# Minibinder side chains at an acidic face of a GreA/GreB domain

The target, a bacterial protein containing the C-terminal domain of the GreA/GreB transcription elongation factors, presented a surface rich in carboxylates and glycines. Carboxylates are costly to remove from water unless they gain polar partners, and glycines offer little but backbone to pack against. An 83-residue minibinder had to accommodate both.

Target sequence: MEKGFLVAQLVEKLRASARAAEAASDAAAEEARDGATPAERREDSRTALEFSRMARAQALRASELRNAIDVLAGFHPAPIARGARVALGALVEIEDEAGEGQTLFLAPVGAGEEIHGPGGDGFFKVVTPNSPIGGALIGRREGESVAVKIRGELREWTLVWIG

Starting binder: QKRKISRAFLTELSKAGFAARKIRRGIPINPKQRAYLEASASITSDTVEELLDRDVPDEVELDPEEIKHLKAEAEFVRRIASQ

Co-folded model of the target and the binder:
Amino acid sequence: MEKGFLVAQLVEKLRASARAAEAASDAAAEEARDGATPAERREDSRTALEFSRMARAQALRASELRNAIDVLAGFHPAPIARGARVALGALVEIEDEAGEGQTLFLAPVGAGEEIHGPGGDGFFKVVTPNSPIGGALIGRREGESVAVKIRGELREWTLVWIG
Amino acid sequence: QKRKISRAFLTELSKAGFAARKIRRGIPINPKQRAYLEASASITSDTVEELLDRDVPDEVELDPEEIKHLKAEAEFVRRIASQ
């Protein structure tokens, strides 16, 4: 599997999110200035502060996303042999006891993002070592099962493929 | 440029795709996974196109690249199911 394609998609997903956060920050900053006319200053000063706080929060989010993009710039995952243990950069397919499956990409950042493989490889969910499922999978081999607690309910997944 | 498609369809195709990938990799599938594969075996790129923008409840927005990928998954499932 060509993993450069997957990393490039994740980078673009994070770039889009960073641009959206930057745009939201700029819009909120403009609202903070425009809401502070002399006639409205006394009644609207709390609203101007709220927009200013929103602008700062969105700027911080954009900065965090750009830091994540920098982490991905150094991330060059190689193929993983089917007999090997799950490590950072692994593609894994897991299924529950009913046979309901997921395809996961274990990346350093970007948990919760969805990307797709080439051809008929479907959509992949990005997890990280800090994700409950990602952390549980580290070090496992094909055929092993892991138990992951989601909203207080323990769910068991079997690792059916690694790459 | 985003278009819409039923979430139920995406879910069913995803289940079939998972089973088809197991077959491609030589991994045994169970009867339930076989049924998922066979239920989607006649889905083509044209089928996907016909299901876009049908204005049904519970839709997902897809950009052009995601639509291209979805069509490729449908054709892959069909190819595997015909073997």

All structures and effects on binding described here came from calculation rather than experiment. Each trial mutated the best binder so far, called the working design, and was compared with it.

## Helix 1 and the periphery

Trial 1 made R24D in helix 1, where the binder's Arg24 formed a salt bridge with Asp121 in a glycine-rich target loop. The variant's predicted hold on the target was far weaker, and no reliable bound arrangement emerged. Reversing the charge probably turned an attraction into repulsion between carboxylates.

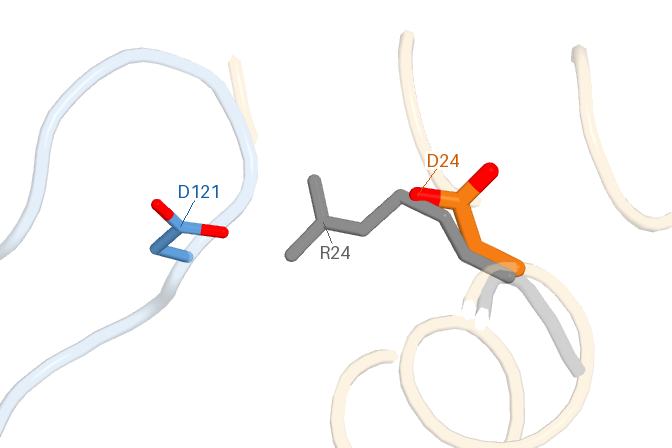
R24D, with the variant laid onto the earlier pose, showing the old side chain in gray, the new one in orange and the target's Asp121 in blue. The close-ups each come from a single predicted structure, whose polar contacts are dashed; the discussion ignores those that don't recur across predictions.

Trial 2 made F76Y in helix 4, where Phe76 rested on the target's Gly120. For predicted binding, F76Y was harmful. Tyr76 kept that contact, while the binder's Ile27 lost touch with the target's Trp161. The added hydroxyl found no hydrogen-bond partner on the target and may have been a poor fit at a packing position.

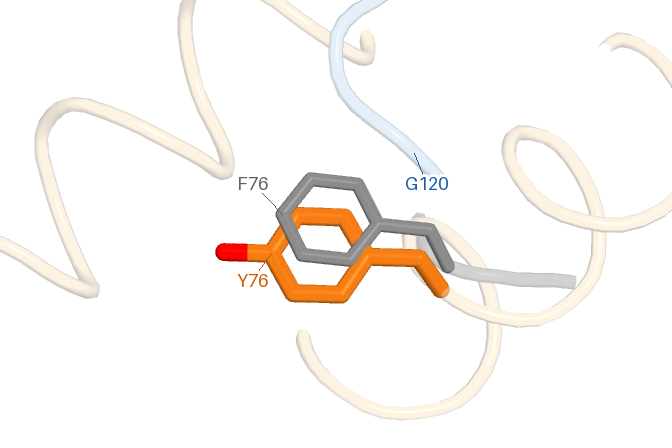
F76Y beside the target's Gly120.

Trial 3 made I5V in the binder's first strand, where Ile5 had no persistent target contact. Predicted binding held. Val5 also stayed clear of the target. The Ile27 contact with the target's Trp161 disappeared again, suggesting that its loss alone did not explain trial 2.

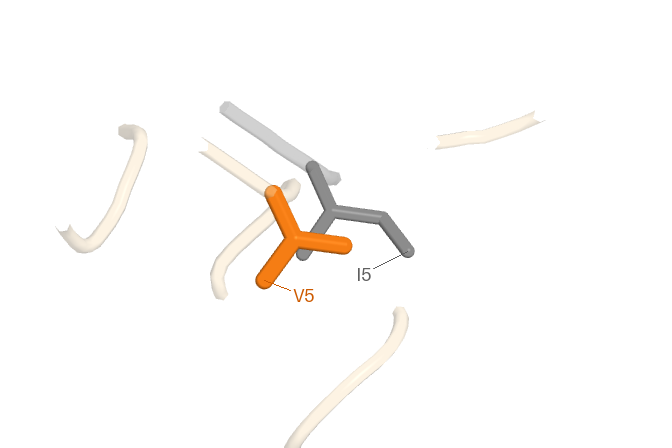
I5V, with no target residue near enough to be drawn.

Trial 4 made F18L in helix 1, where Phe18 lay across the target's strand residues Glu93, Glu95, Gly101 and Gln102. The computed outcome for engagement of the target was a large loss, with no dependable pose. Leucine is hydrophobic too, but its branched side chain probably could not cover this surface as a flat ring did.

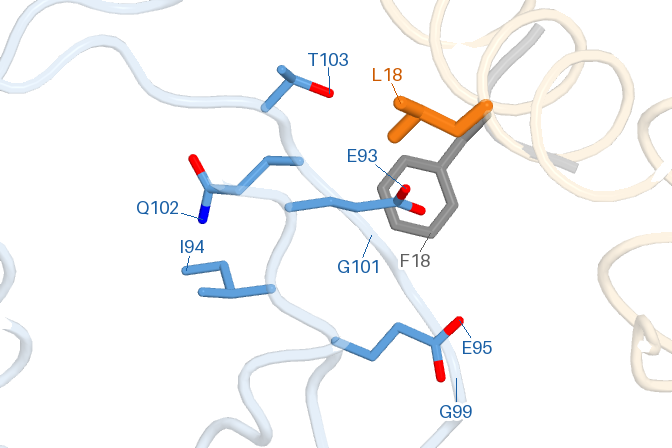
F18L near the target's Glu93, Glu95, Gly101 and Gln102.

Trial 5 made K15E/E65Y. Lys15 in helix 1 lay against the target's Glu100, and Glu65 in helix 4 grazed its His116. The variant was predicted to bind more loosely than the working design. Glu15 hydrogen-bonded to the target's Gly101 backbone but sat close to the like charge of Glu100, while Tyr65 packed against His116. Repulsion may have outweighed the new contacts, although the mutations were not tested separately.

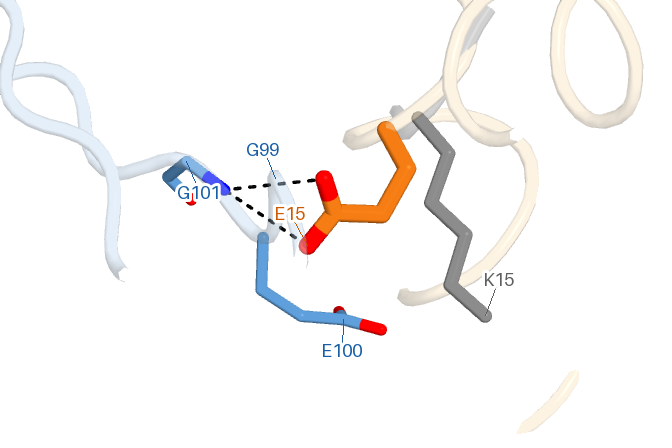
K15E beside the target's Gly99, Glu100 and Gly101.

Trial 6 made G17S at a helix 1 position with no lasting target contact. Given G17S, the model expected essentially unaltered binding. Ser17 formed no lasting contact either, so a small side chain seemed tolerable but unproductive. The starting binder remained the working design.

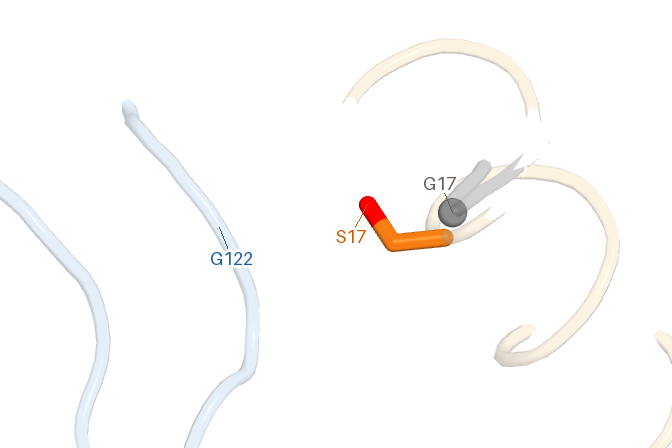
G17S near the target's Gly122.

## The glycine-rich loop and the acidic strands

Trial 7 made E73M in helix 4, where Glu73 lay against the target's Gly120. In this variant, the predicted hold on the target was far stronger. Met73 packed on the target's Phe123, and the binder's Lys32 gained a salt bridge to the target's Glu100, although Arg21 lost a hydrogen bond to the target's Asp121 backbone. Methionine probably helped by removing a negative charge near an acidic loop and offering the aromatic ring a flexible, nonpolar partner. E73M entered the working design.

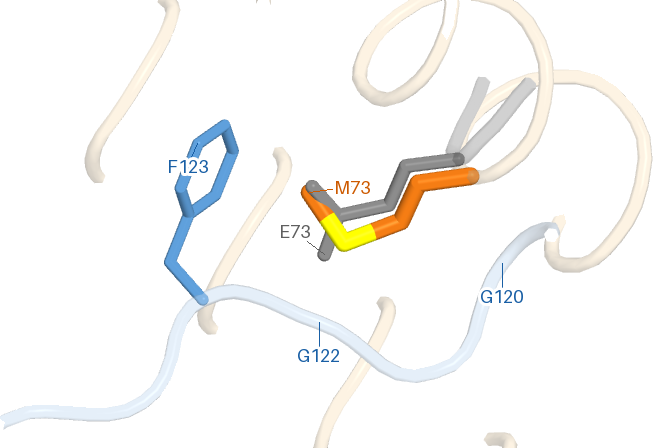
E73M with the target's Gly120, Gly122 and Phe123.

Trial 8 made F18M/R25E in helix 1. Phe18 covered the target's Glu93, Glu95 and Gly101, while Arg25 paired with Glu93, lay against Trp161 and hydrogen-bonded through its backbone to Arg82. For predicted binding, the pair was very harmful, leaving no trustworthy pose. Either losing the ring or placing a carboxylate near the target's Glu93 could have been responsible.

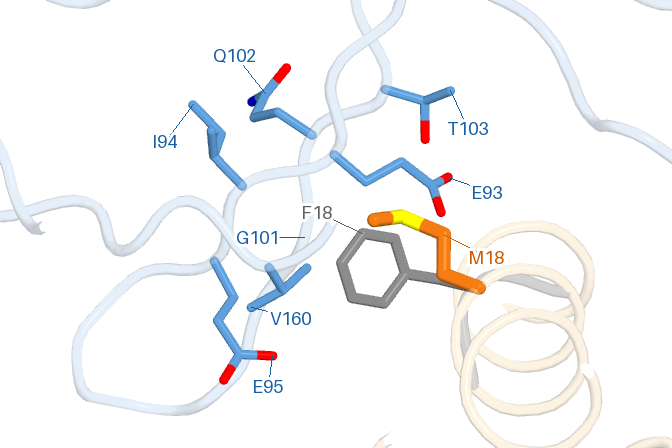
F18M, with the variant laid onto the earlier pose, near the target's Glu93, Glu95 and Gly101.

Trial 9 made M73F/V77I in helix 4. Met73 contacted the target's Phe123, whereas Val77 had no regular partner on the target. Predicted binding worsened. Phe73 lay on the target's Gly120, Asp121 and Gly122 instead of Phe123, and Ile77 remained out of contact. The binder's His69 also lost a hydrogen bond to the target's Gly119 backbone. A rigid ring may have been unable to follow methionine's path, but an effect of V77I could not be excluded.

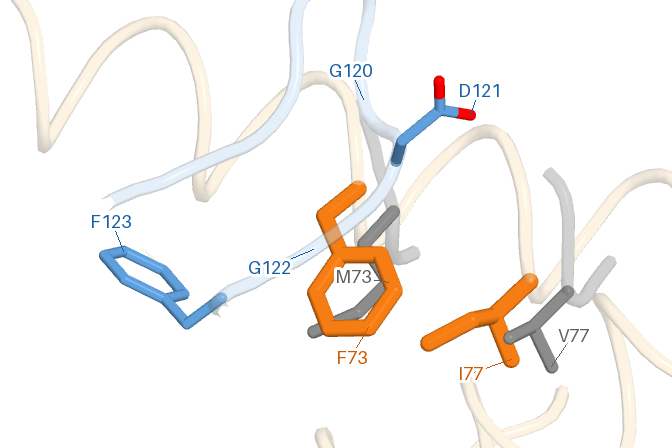
M73F/V77I with the target's Gly120, Asp121, Gly122 and Phe123.

Trial 10 made F76M, replacing the ring that rested on the target's Gly120. The computed outcome was no appreciable change, and Met76 kept the contact. Taken with F76Y, this suggested that nonpolar character mattered more here than aromaticity.

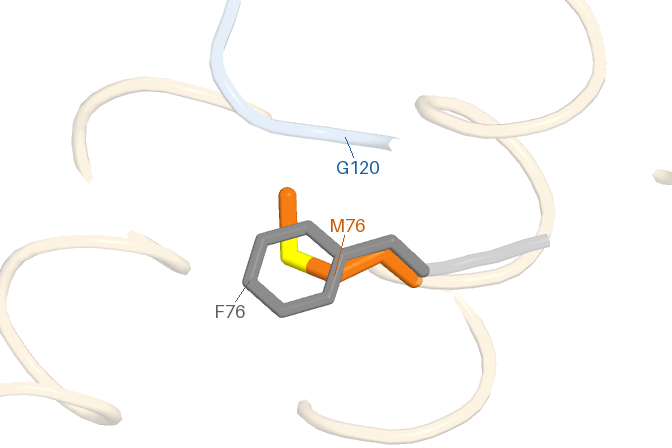
F76M beside the target's Gly120.

Trial 11 made L10F in helix 1, where Leu10 only brushed the target's Phe123. Its predicted binding was about indistinguishable from that of the working design. Phe10 packed against Phe123, and the binder's His69 picked up a contact with the target's Pro118. The extra packing apparently added little, and the mutation was not kept.

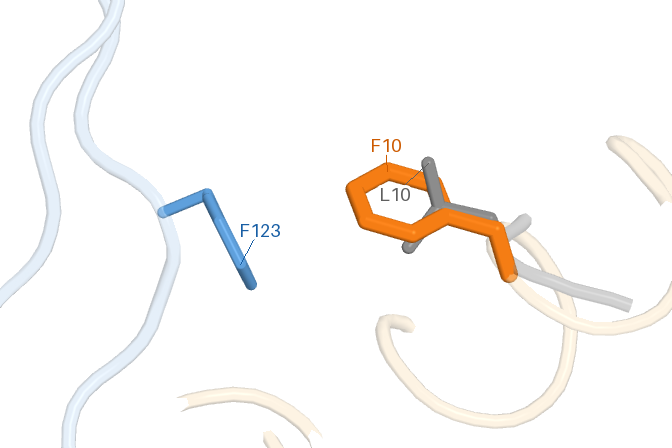
L10F beside the target's Phe123.

Trial 12 made F18Y, adding a hydroxyl to the ring over the target's Glu93, Glu95 and Gly101. Given F18Y, the model expected greatly diminished binding. Tyr18 kept those contacts, reached the target's Gln102 and hydrogen-bonded to Glu95. However, the binder's Arg25, His69 and Ala72 lost contacts, Arg25 with the target's Arg82 and the others with Gly119. Accommodating the hydroxyl may have unsettled the wider fit. Together with the leucine and methionine variants, this pointed to a close match between the site and phenylalanine's shape.

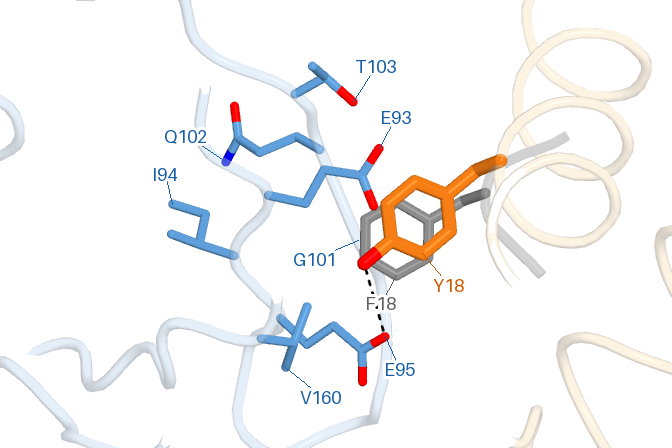
F18Y with the target's Glu93, Glu95, Gly101 and Gln102.

## Polar contacts across the interface

Trial 13 made K32N/E65S. Lys32 in helix 2 formed a salt bridge with the target's Glu100, and Glu65 in helix 4 lay just within reach of its His116. The variant's predicted hold on the target was stronger. Asn32 hydrogen-bonded to the backbone of the target's Ala98, as did the binder's Asn30, and Ser65 hydrogen-bonded to His116. Short, neutral side chains may have fitted these edges better than long, charged ones, though neither mutation could be credited alone. Both joined E73M in the working design.

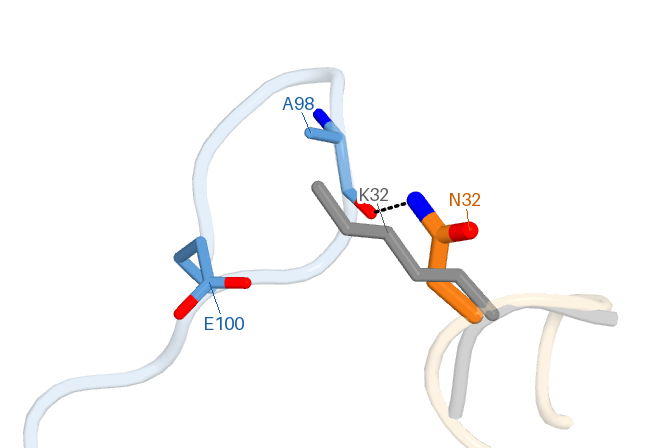
K32N with the target's Ala98 and Glu100.

Trial 14 made E66I/F76H in helix 4. Glu66 formed a salt bridge with the target's Lys13 and packed on its His116 and Phe123, while Phe76 covered Gly120. For predicted binding, these mutations were very harmful. Ile66 kept the packing but lost the salt bridge, His76 scarcely reached Gly120, and the binder's Ser65 lost its hydrogen bond to His116. The missing charge pair and the more polar ring at position 76 were both plausible causes.

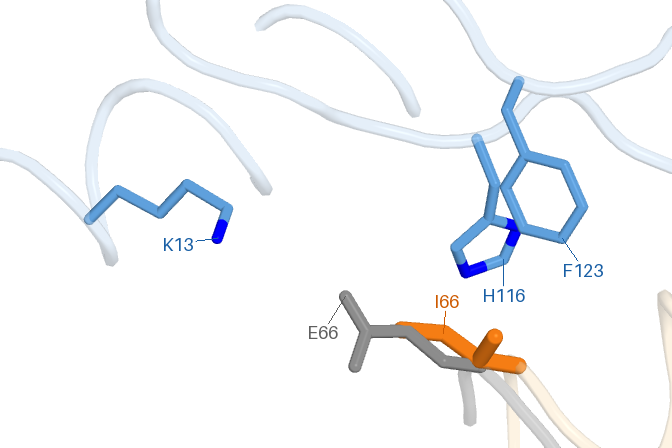
E66I with the target's Lys13, His116 and Phe123.

Trial 15 made R21Y/R24Q in helix 1. Arg21 paired with the target's Glu93, hydrogen-bonded to Thr103 and the Gly120 backbone, and lay against Asp121, the salt-bridge partner of Arg24. Predicted binding worsened sharply, and the binder shifted on the target. Tyr21 contacted the target's Met1 and Asp121, while Gln24 had no stable partner. The binder's Phe18 slid off the target's Glu95 and Gly101, and Lys22 lost its salt bridge to Glu95. The arginines probably helped to hold helix 1 in register, consistent with R24D.

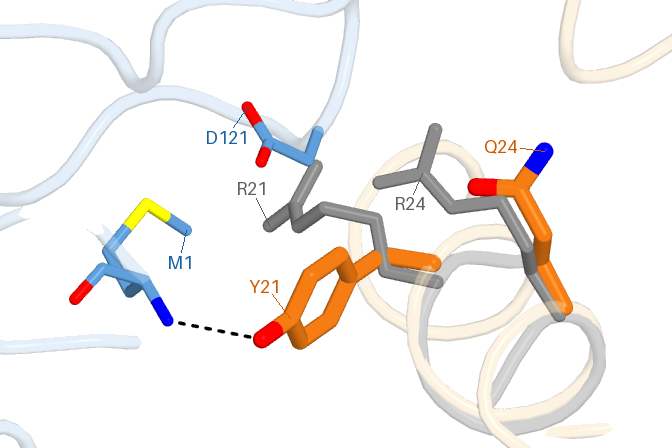
R21Y/R24Q, with the old binder laid onto the new pose, near the target's Met1 and Asp121.

## Around Phe123, Ala98 and His116 of the target

Trial 16 made L10G/N30F. In the working design, Leu10 by then packed on the target's Phe123, and the loop residue Asn30 hydrogen-bonded to its Ala98 backbone. The computed outcome was a large loss of binding. Gly10 hardly reached Phe123, and Phe30 lay on the target's Glu95, Ala98 and Gly99 without the hydrogen bond. Glycine may have removed useful packing and destabilized helix 1, or the ring may have suited a polar loop poorly.

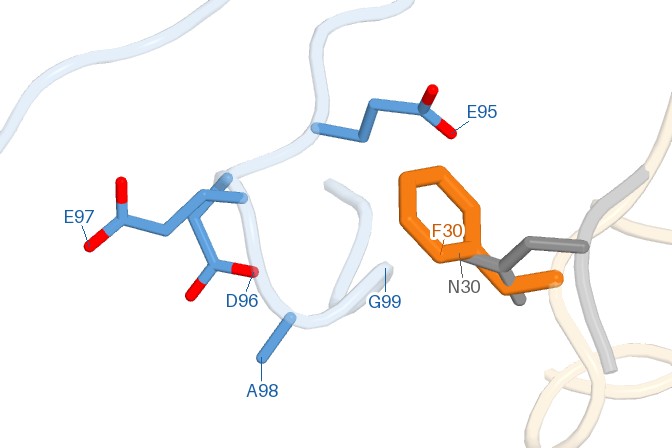
N30F with the target's Glu95, Ala98 and Gly99.

Trial 17 made L10F in this newer background, with Leu10 already against the target's Phe123. The variant was predicted to bind about as tightly as the working design. Phe10 preserved the contact, while small gains and losses occurred elsewhere. Leucine apparently supplied enough hydrophobic bulk and was retained.

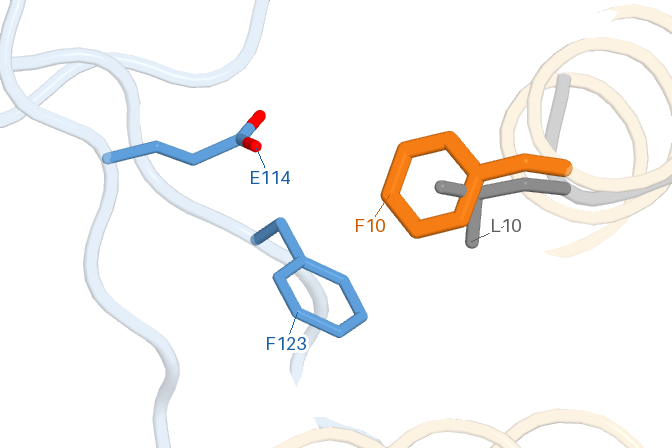
L10F near the target's Glu114 and Phe123.

Trial 18 made H69A in helix 4. His69 packed on the target's His116, Gly117, Gly122 and Phe123 and hydrogen-bonded to the backbone of Gly117, Gly119 and Gly122. Given H69A, the model expected improved binding. Ala69 touched only His116, and the binder's Phe18 gained a contact with the target's Ile94. The contacts did not readily explain the gain. Histidine may have crowded the loop or cost more to desolvate than its hydrogen bonds repaid, and alanine also favors helices. H69A was kept.

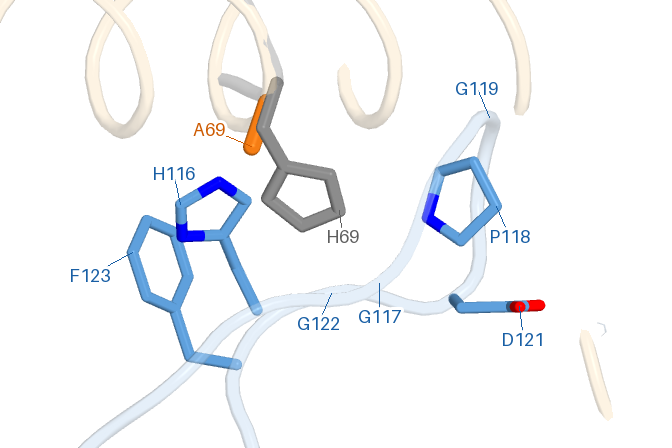
H69A beside the target's His116, Gly117, Gly119, Gly122 and Phe123.

## What the target favored

The best design carried K32N/E65S/H69A/E73M. It had a confidently modelled interface and was predicted to bind far better than the starting binder.

Final binder: QKRKISRAFLTELSKAGFAARKIRRGIPINPNQRAYLEASASITSDTVEELLDRDVPDEVELDPSEIKALKAMAEFVRRIASQ

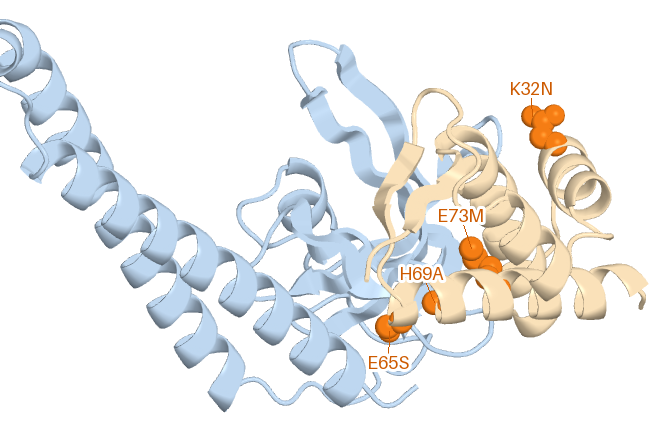
The final complex, with the target in pale blue, the binder in pale orange and the side chains that differ from the start as orange spheres.

On helix 1, the predictions favored phenylalanine at position 18, lying across the target's acidic strands, with positive side chains around it. The binder's Lys15 paired with the target's Glu100, Arg21 and Arg25 with Glu93, Lys22 with Glu95, and Arg24 with Asp121. Of these charged positions, only 24 was tested alone.

Around the target's Phe123 and glycine-rich loop, the predictions favored methionine at binder position 73, alanine at 69, leucine or phenylalanine at 10, and phenylalanine or methionine at 76. Evidence from paired mutations also supported asparagines at 30 and 32 for the target's Ala98 backbone, serine at 65 for its His116, and glutamate at 66 for its Lys13.

The predictions argued against replacing Phe18, placing negative charge opposite the target's carboxylates, and putting polar rings at position 76. They also cautioned against adding contacts for their own sake, since Tyr18 gained a hydrogen bond and fared much worse, whereas Ala69 gave up histidine's hydrogen bonds and fared better.